A loop tyrosine on our target, the DUF1684 domain-containing protein from Polaribacter, sits where the CDR2 and CDR3 loops of our starting nanobody converge. What should a binder place around it?

The target: MVNAKLTKTENAPIFEMATTTDRKPLYKEYGILEFNIKGTNCTLTIYQSQAEAEDEKYKNYLFLPFTDDTSGEDSYGGGRYMDVFTTDEKPNGTIELNFNNTYNPYCAYNEKYSCPLTPRKNHLDIEIKAGVKVFKKH

The starting nanobody: EVQLVESGGGLVQTGDSLRLSCAASGSTKPFPNMAWFRQAPGKQRELVARVIGDVPPQYADFAKVRFTISRDTAKQTVYLQMSSLRPEDTAVYYCAVRDDFRAYWGQGTQVTVSS

The predicted pose of the binder on its target:
């Protein structure tokens, strides 16, 4: 687990997130996560799906795609995803990230599915060895 | 449109078993990503187990031995078999499913394990 500082992004524009297909789901930048792993300062942008934001039941759900130095080696080359909840934010403006709870995009298992592409800026220049490994079908 | 209905929670004693069920309706396609999360009082919501496609399930460390996730694709239903329950397993258990665009979450079912 990693404790991250969350700085929320005010007035973020809605944008079309690229996917592995023609579909362009609508997202908004929610904020920026800053954390440290093994002495390395890391930054990830966290996003909010606008389909979820429009629904009172789901407005607290955030989407965190990332790649790291294991992507394309020990983990899926397109990166991994983490679901994060705004209700887990602490009063001091931090949130815990558990990389053991990451999961593969479904298109890692079946290429006909449509998956958000991890933004280039959401790359970590370290190896995140926790979490799901690359899947290979023989 | 998509509805998730959890069931099977309740008050049990230490050492008991429970089976949670979550039925998804309102979609014409199966959900490839199905999961159970839990949230104990004062704690962050945490993954219990997840199944994606046909690969072996993902489990949290606390769940690896005592809990089993399974699903019935024909019924669009995911299950969590919980064995050897302990007081620290007391939580609201949430079902989650994901399609290509978003996640859907259930309202949760309370599991309370007494001494």

That tyrosine is target Tyr103, with each chain numbered sequentially rather than by an antibody scheme. None of these binders has been made or assayed; structures and outcomes alike are computed. Each round mutates the template, our best binder so far.

If we make F101H, do we lose affinity? Binder Phe101, in CDR3, rests against target Arg23 and Pro25.

Result: No, predicted affinity is about the same, and the template stays. Histidine keeps target Arg23 but leaves Pro25, and binder Asp100 loses its salt bridge, apparently at little cost.

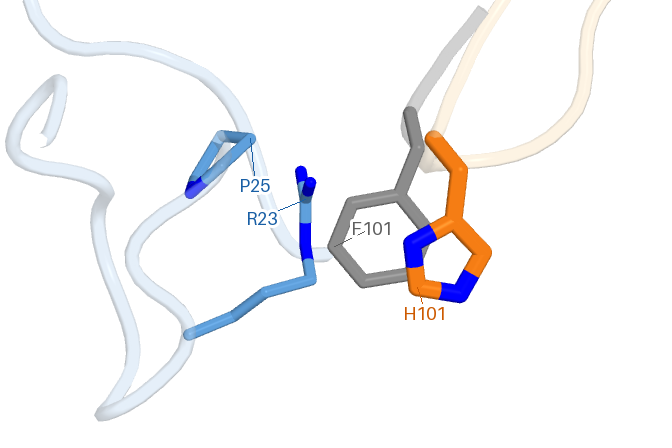
F101H beside target Arg23 and Pro25, with the old side chain gray, the new one orange and target residues blue. Throughout, dashed lines are the polar contacts of just the one model drawn; the discussion ignores those that don't recur across predictions.

What verdict would you give I52L+A103K? Binder Ile52, in CDR2, nestles among target Tyr103, Tyr106 and Tyr109, while binder Ala103, in CDR3, makes a backbone hydrogen bond to target Glu52.

Result: Unfavourable; predicted binding goes down. The variant cannot be placed reliably on the target, so contacts cannot tell us which mutation is responsible.

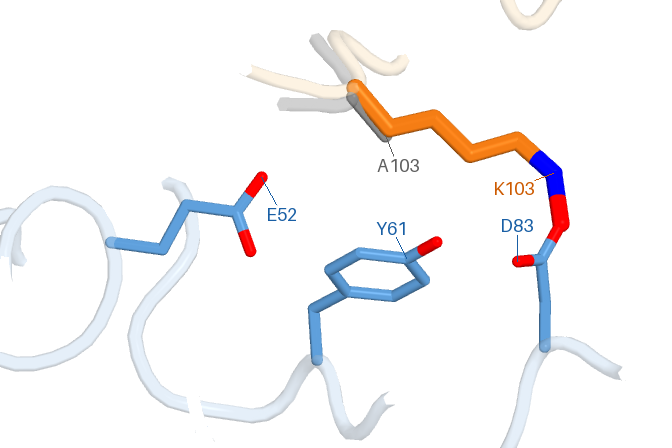
A103K with target Glu52, Tyr61 and Asp83.

Could I52Y+F101V+A103W boost affinity? These same binder positions face the target's tyrosine cluster, Arg23 with Pro25, and Glu52, respectively.

Result: No, it is predicted to reduce binding. The larger aromatics might crowd the interface, but with no dependable bound structure that remains a guess.

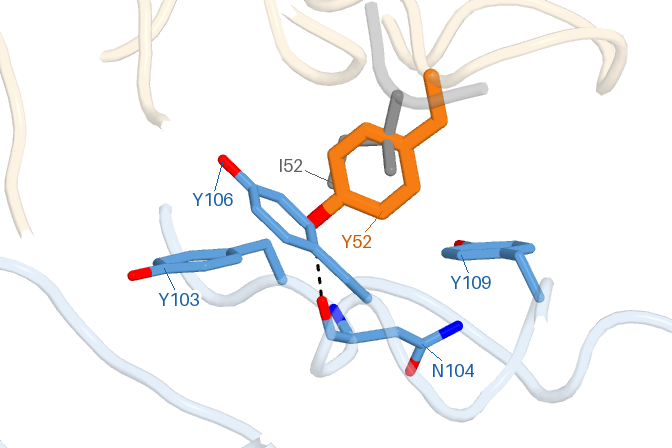
I52Y among target Tyr103, Asn104, Tyr106 and Tyr109.

Would D100S+F101L strengthen the binder's grip? In CDR3, Asp100 forms a salt bridge with target Arg23 and touches target Ser114, while binder Phe101 meets target Arg23 and Pro25.

Result: No, the modelled grip weakens. Losing the negative charge may matter, though the binding geometry is uncertain and neither mutation is tried alone.

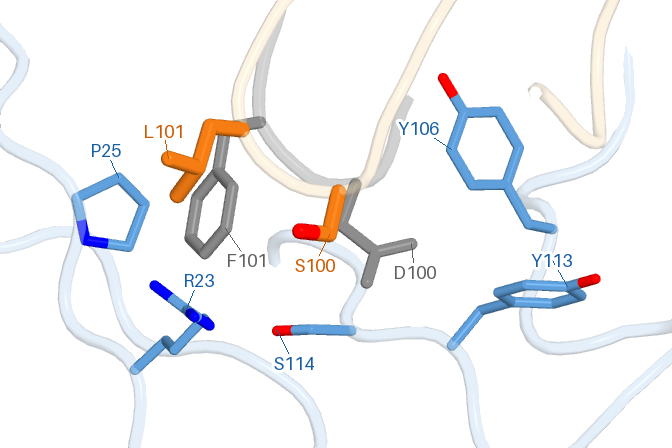
D100S+F101L near target Arg23, Pro25 and Ser114.

What's the likely effect of N33H+G53L+D100E? Asn33 in CDR1 only grazes target Tyr103, Gly53 in CDR2 scarcely reaches target Tyr106, and binder Asp100 contacts target Arg23 and Ser114.

Result: A large predicted gain in binding, and this becomes the template. Binder His33 lies against target Tyr103 and Tyr106, hydrogen bonding to the latter, and binder Leu53 covers target Tyr109 and Tyr113. Binder Glu100 touches target Tyr113, hydrogen bonds to the backbone of target Ser114, and uses its own backbone to hold target Arg23. Together, the larger side chains probably fill space around the tyrosines, whose rings offer broad surfaces to bury.

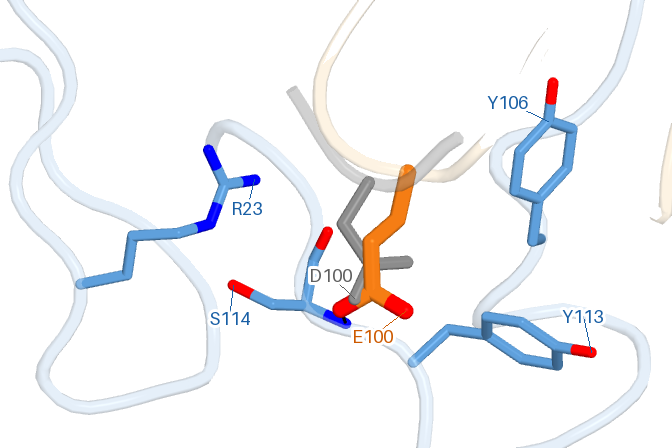
D100E with target Arg23, Tyr106, Tyr113 and Ser114.

If we make K29F+D54E, do we lose affinity? Neither Lys29 in CDR1 nor Asp54 in CDR2 has a lasting contact with the target.

Result: No, computed affinity is kept, and so is the template. Neither replacement engages the target, which probably explains the indifference.

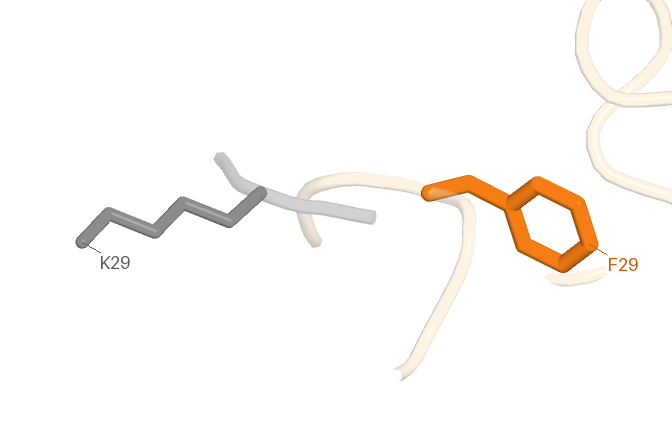
K29F, with the old binder overlaid on the new pose and no target residue close enough to draw.

How would you judge R50D+F101H? Arg50 in CDR2 leans on target Tyr103 and hydrogen bonds to the backbone of target Asn101; binder Phe101 touches target Arg23.

Result: Unfavourable; modelled binding drops. Binder His101 retains its partner, but Asp50 makes no stable contact, and binder Ile52 slips off target Tyr103. Since F101H was neutral on the earlier template, suspicion falls on R50D: aspartate lacks arginine's reach and hydrogen bond donors.

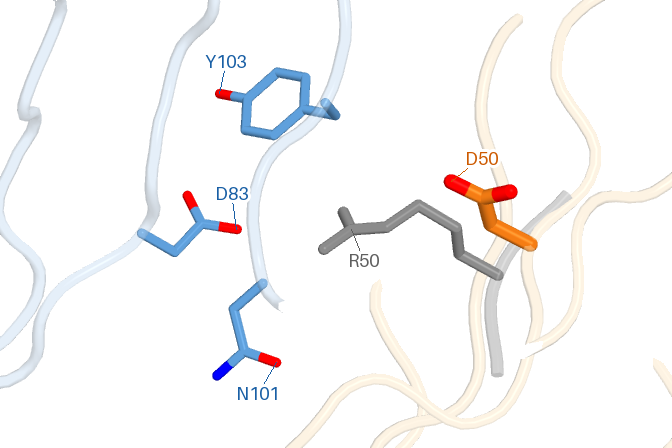
R50D with target Asp83, Asn101 and Tyr103.

Could L53R+R98G+F101L raise affinity? Binder Leu53 covers target Tyr109 and Tyr113, and binder Phe101 meets target Arg23. Arg98 in CDR3 forms a salt bridge with target Asp83 and hydrogen bonds to target Tyr61 and Tyr103.

Result: No, binding is predicted to fall sharply, and no trustworthy complex emerges. Glycine cannot replace arginine's polar network, a plausible cause, though the other mutations may contribute.

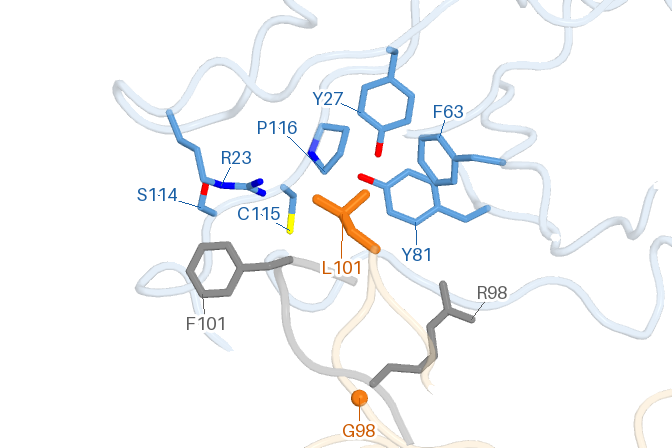
R98G+F101L, overlaid on the earlier design's pose, near target Arg23, Tyr27, Phe63 and Tyr81.

Would E100Q+R102S+A103Y tighten the grip? In CDR3, Glu100 contacts target Arg23, Tyr113 and Ser114. Binder Arg102 lies along target Glu52 and Tyr58 and pairs with target Asp55, while binder Ala103 bonds through its backbone to target Glu52.

Result: No, the predicted grip loosens. Binder Tyr103 keeps the backbone bond and adds target Tyr61 and Asp83, but binder Gln100 retains only target Tyr113, and binder Ser102 merely brushes target Glu52. The lost polar contacts seem to outweigh the additions.

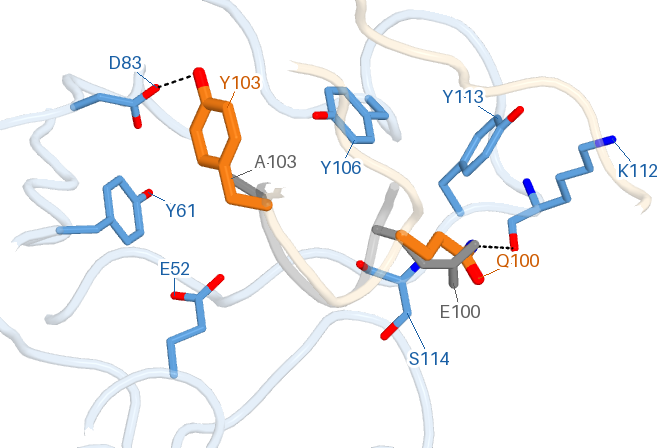
E100Q+A103Y with target Glu52, Tyr61, Asp83, Tyr113 and Ser114.

What should we expect from E100D? Binder Glu100 touches target Tyr113 and hydrogen bonds with target Arg23 and Ser114.

Result: A predicted loss in binding. Aspartate keeps only the backbone bond to target Arg23. The charge is unchanged, so glutamate's extra carbon probably supplies the reach to target Tyr113 and Ser114.

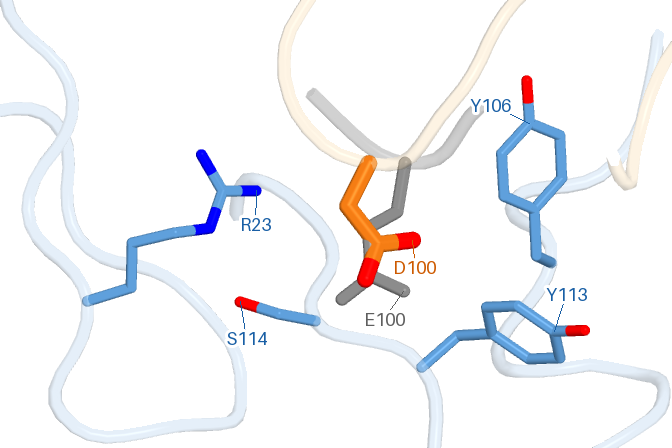
E100D beside target Arg23, Tyr106, Tyr113 and Ser114.

If we make D54E alone, does affinity suffer? Binder Asp54 has no regular partner on the target.

Result: No, predicted affinity holds, and the template is unchanged. Glutamate finds no partner either, so here the extra length seems to buy nothing.

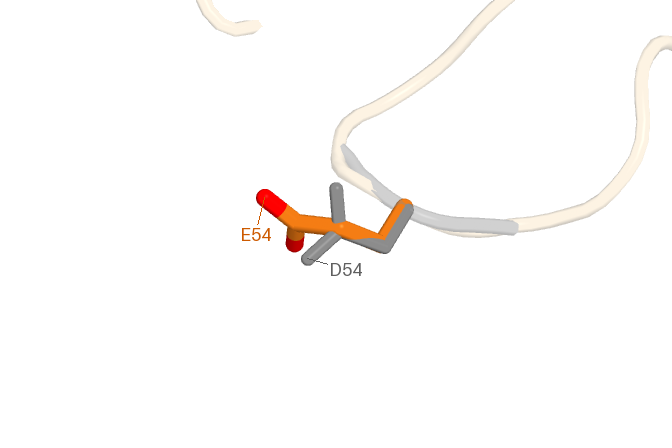
D54E, with no target residue near enough to show.

What verdict would you give K29F alone? Binder Lys29 makes no persistent contact with the target.

Result: Neutral; computed binding is flat, and we keep the template. Binder Phe29 also stays unengaged. Framework Phe37 picks up target Phe85, without evident benefit.

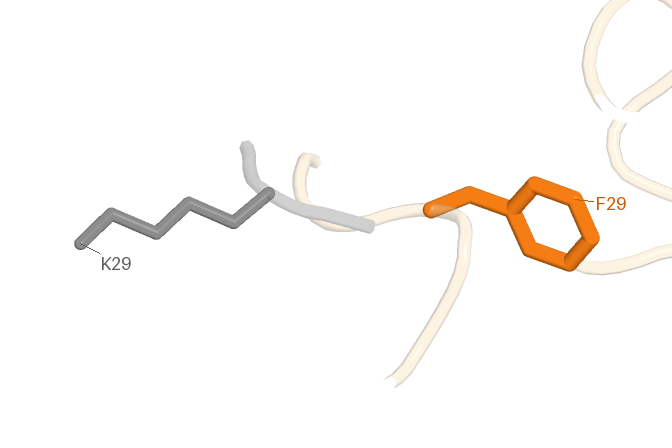
K29F, with the old binder superimposed on the new pose and no target residue within drawing range.

Could P32D+L53M boost binding? Pro32 in CDR1 sits against target Tyr106 and Tyr113, and binder Leu53 against target Tyr109 and Tyr113.

Result: No, binding is expected to decline. Yet binder Asp32 keeps target Tyr106 and hydrogen bonds to target Tyr113, and binder Met53 adds target Tyr106. Binder His33 trades its side-chain hydrogen bond to that tyrosine for a backbone one. The contacts offer no clear explanation; burying a charge among rings may be costly.

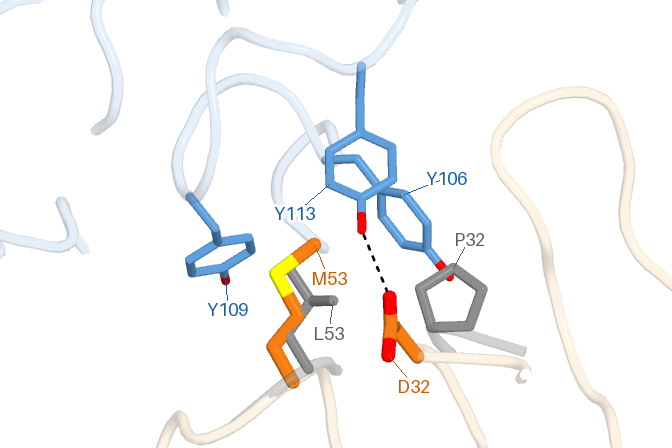
P32D+L53M against target Tyr106, Tyr109 and Tyr113.

Would P32I+D54E strengthen the hold? Binder Pro32 contacts target Tyr106 and Tyr113, while binder Asp54 has no settled partner.

Result: Yes, predicted binding strengthens greatly, and both mutations enter the template. Binder Ile32 meets the same tyrosines, Glu54 stays free, and Glu100 loses its backbone bond to target Arg23. Because D54E alone was neutral, P32I probably drives the gain. The unchanged partners do not say why, but branched isoleucine may fit the rings more snugly.

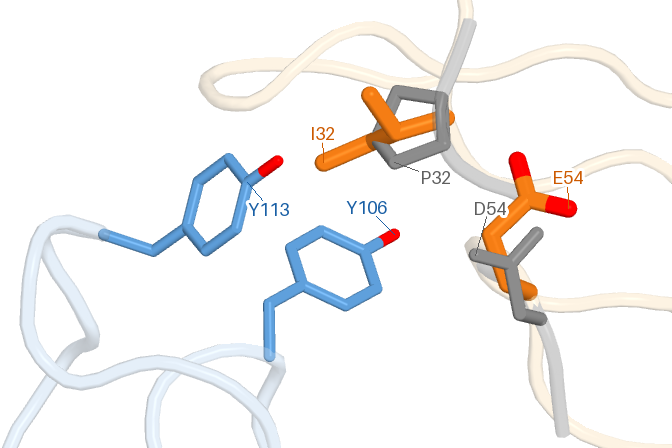
P32I+D54E with target Tyr106 and Tyr113.

What's the likely effect of V55I+R98L+A103H? Val55 in CDR2 touches target Tyr109, binder Arg98 bonds with target Asp83 and Tyr103, and the backbone of binder Ala103 holds target Glu52.

Result: A loss in modelled binding. Binder Ile55 adds target Phe135 and binder His103 adds target Tyr61, but binder Leu98 only skims target Tyr106, and binder Arg102 leaves target Glu52 and Tyr58. Losing the salt bridge from position 98 is a likely cost, although it is not isolated.

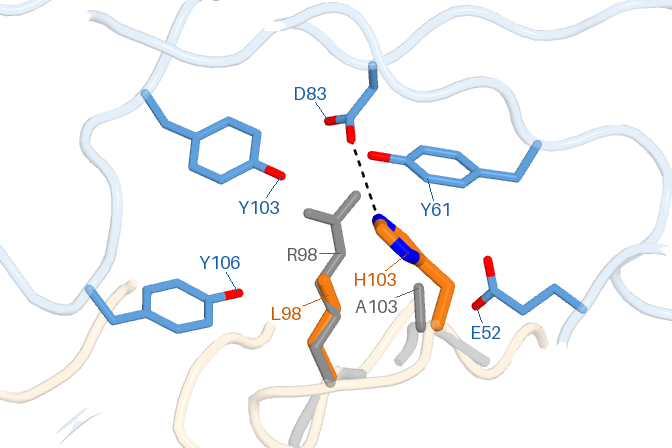
R98L+A103H near target Glu52, Tyr61, Asp83, Tyr103 and Tyr106.

If we make I32Y+R50L+I52V, do we lose affinity? Binder Ile32 meets target Tyr106 and Tyr113, and binder Ile52 meets target Tyr103, Tyr106 and Tyr109. Binder Arg50 contacts target Asn101 and Tyr103 and, in this template, forms a salt bridge with target Asp83.

Result: Yes, predicted affinity falls steeply. Binder Tyr32 hardly reaches its partners, Leu50 disengages, and Val52 keeps only target Tyr109. Contact deteriorates at every mutated position, so the blame may be shared.

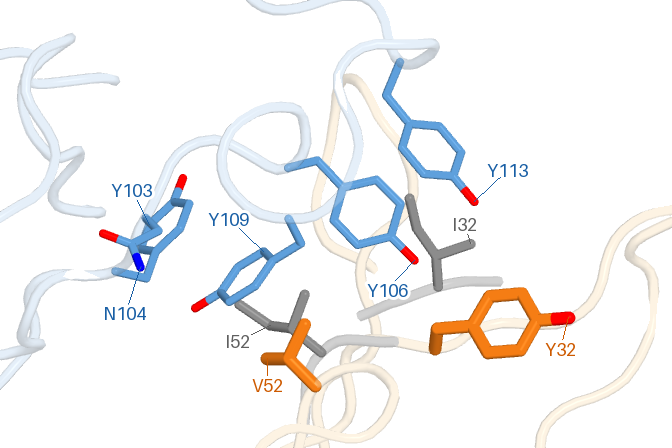
I32Y+I52V among target Tyr103, Tyr106, Tyr109 and Tyr113.

What is your verdict on R98K? Binder Arg98 pairs with target Asp83 and hydrogen bonds to target Tyr103.

Result: Favourable; predicted binding goes up, and this becomes the template. Lysine preserves both interactions and adds a hydrogen bond to target Tyr61, which framework Trp105 now also touches, while binder Arg102 leaves target Tyr58. Lysine's compact charged tip may suit this polar spot better than arginine's broad one.

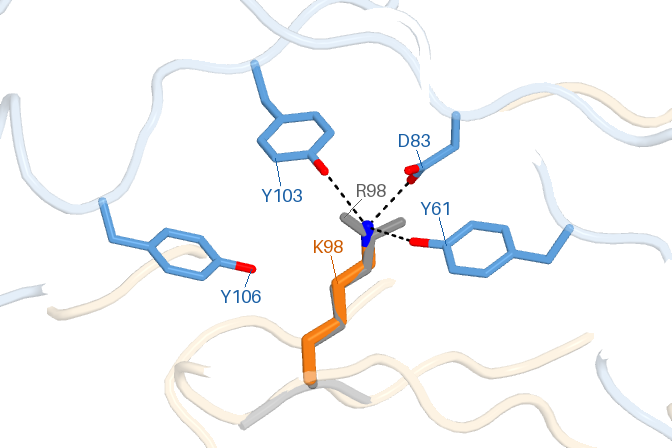
R98K with target Tyr61, Asp83, Tyr103 and Tyr106.

The best design overall carries P32I+N33H+G53L+D54E+R98K+D100E. It is predicted to bind far better than the start, with a confidently modelled interface.

Its sequence: EVQLVESGGGLVQTGDSLRLSCAASGSTKPFIHMAWFRQAPGKQRELVARVILEVPPQYADFAKVRFTISRDTAKQTVYLQMSSLRPEDTAVYYCAVKDEFRAYWGQGTQVTVSS

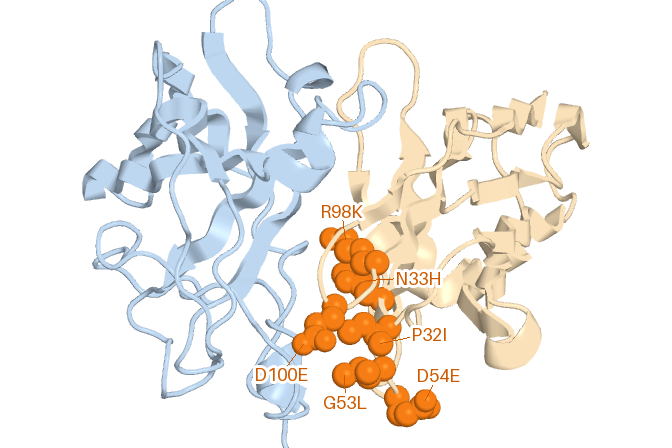
The whole final complex, with the target pale blue, the binder pale orange and side chains that differ from the start as orange spheres.

So what does this target want? Over target Tyr103, Tyr106, Tyr109 and Tyr113, the predictions favour medium-sized hydrophobic side chains, namely binder Ile32, Ile52 and Leu53, alongside the hydrogen bonding ring of His33. Of these, the evidence is most direct for Ile32.

Around that patch, they favour charged side chains with reach: binder Lys98 for target Asp83, Tyr61 and Tyr103, binder Glu100 for target Tyr113 and Ser114, and binder Arg50 for target Asn101 and Tyr103. Framework Phe37, Arg45 and Trp105, never varied, cover target Phe85.

Binder positions 29 and 54 appear tolerant, and 101 accepts histidine. The predictions argue against shortening binder Glu100 and, less firmly because those mutations came in groups, against removing the positive charge at binder positions 50 or 98 or placing an acid or a bulky ring at 32.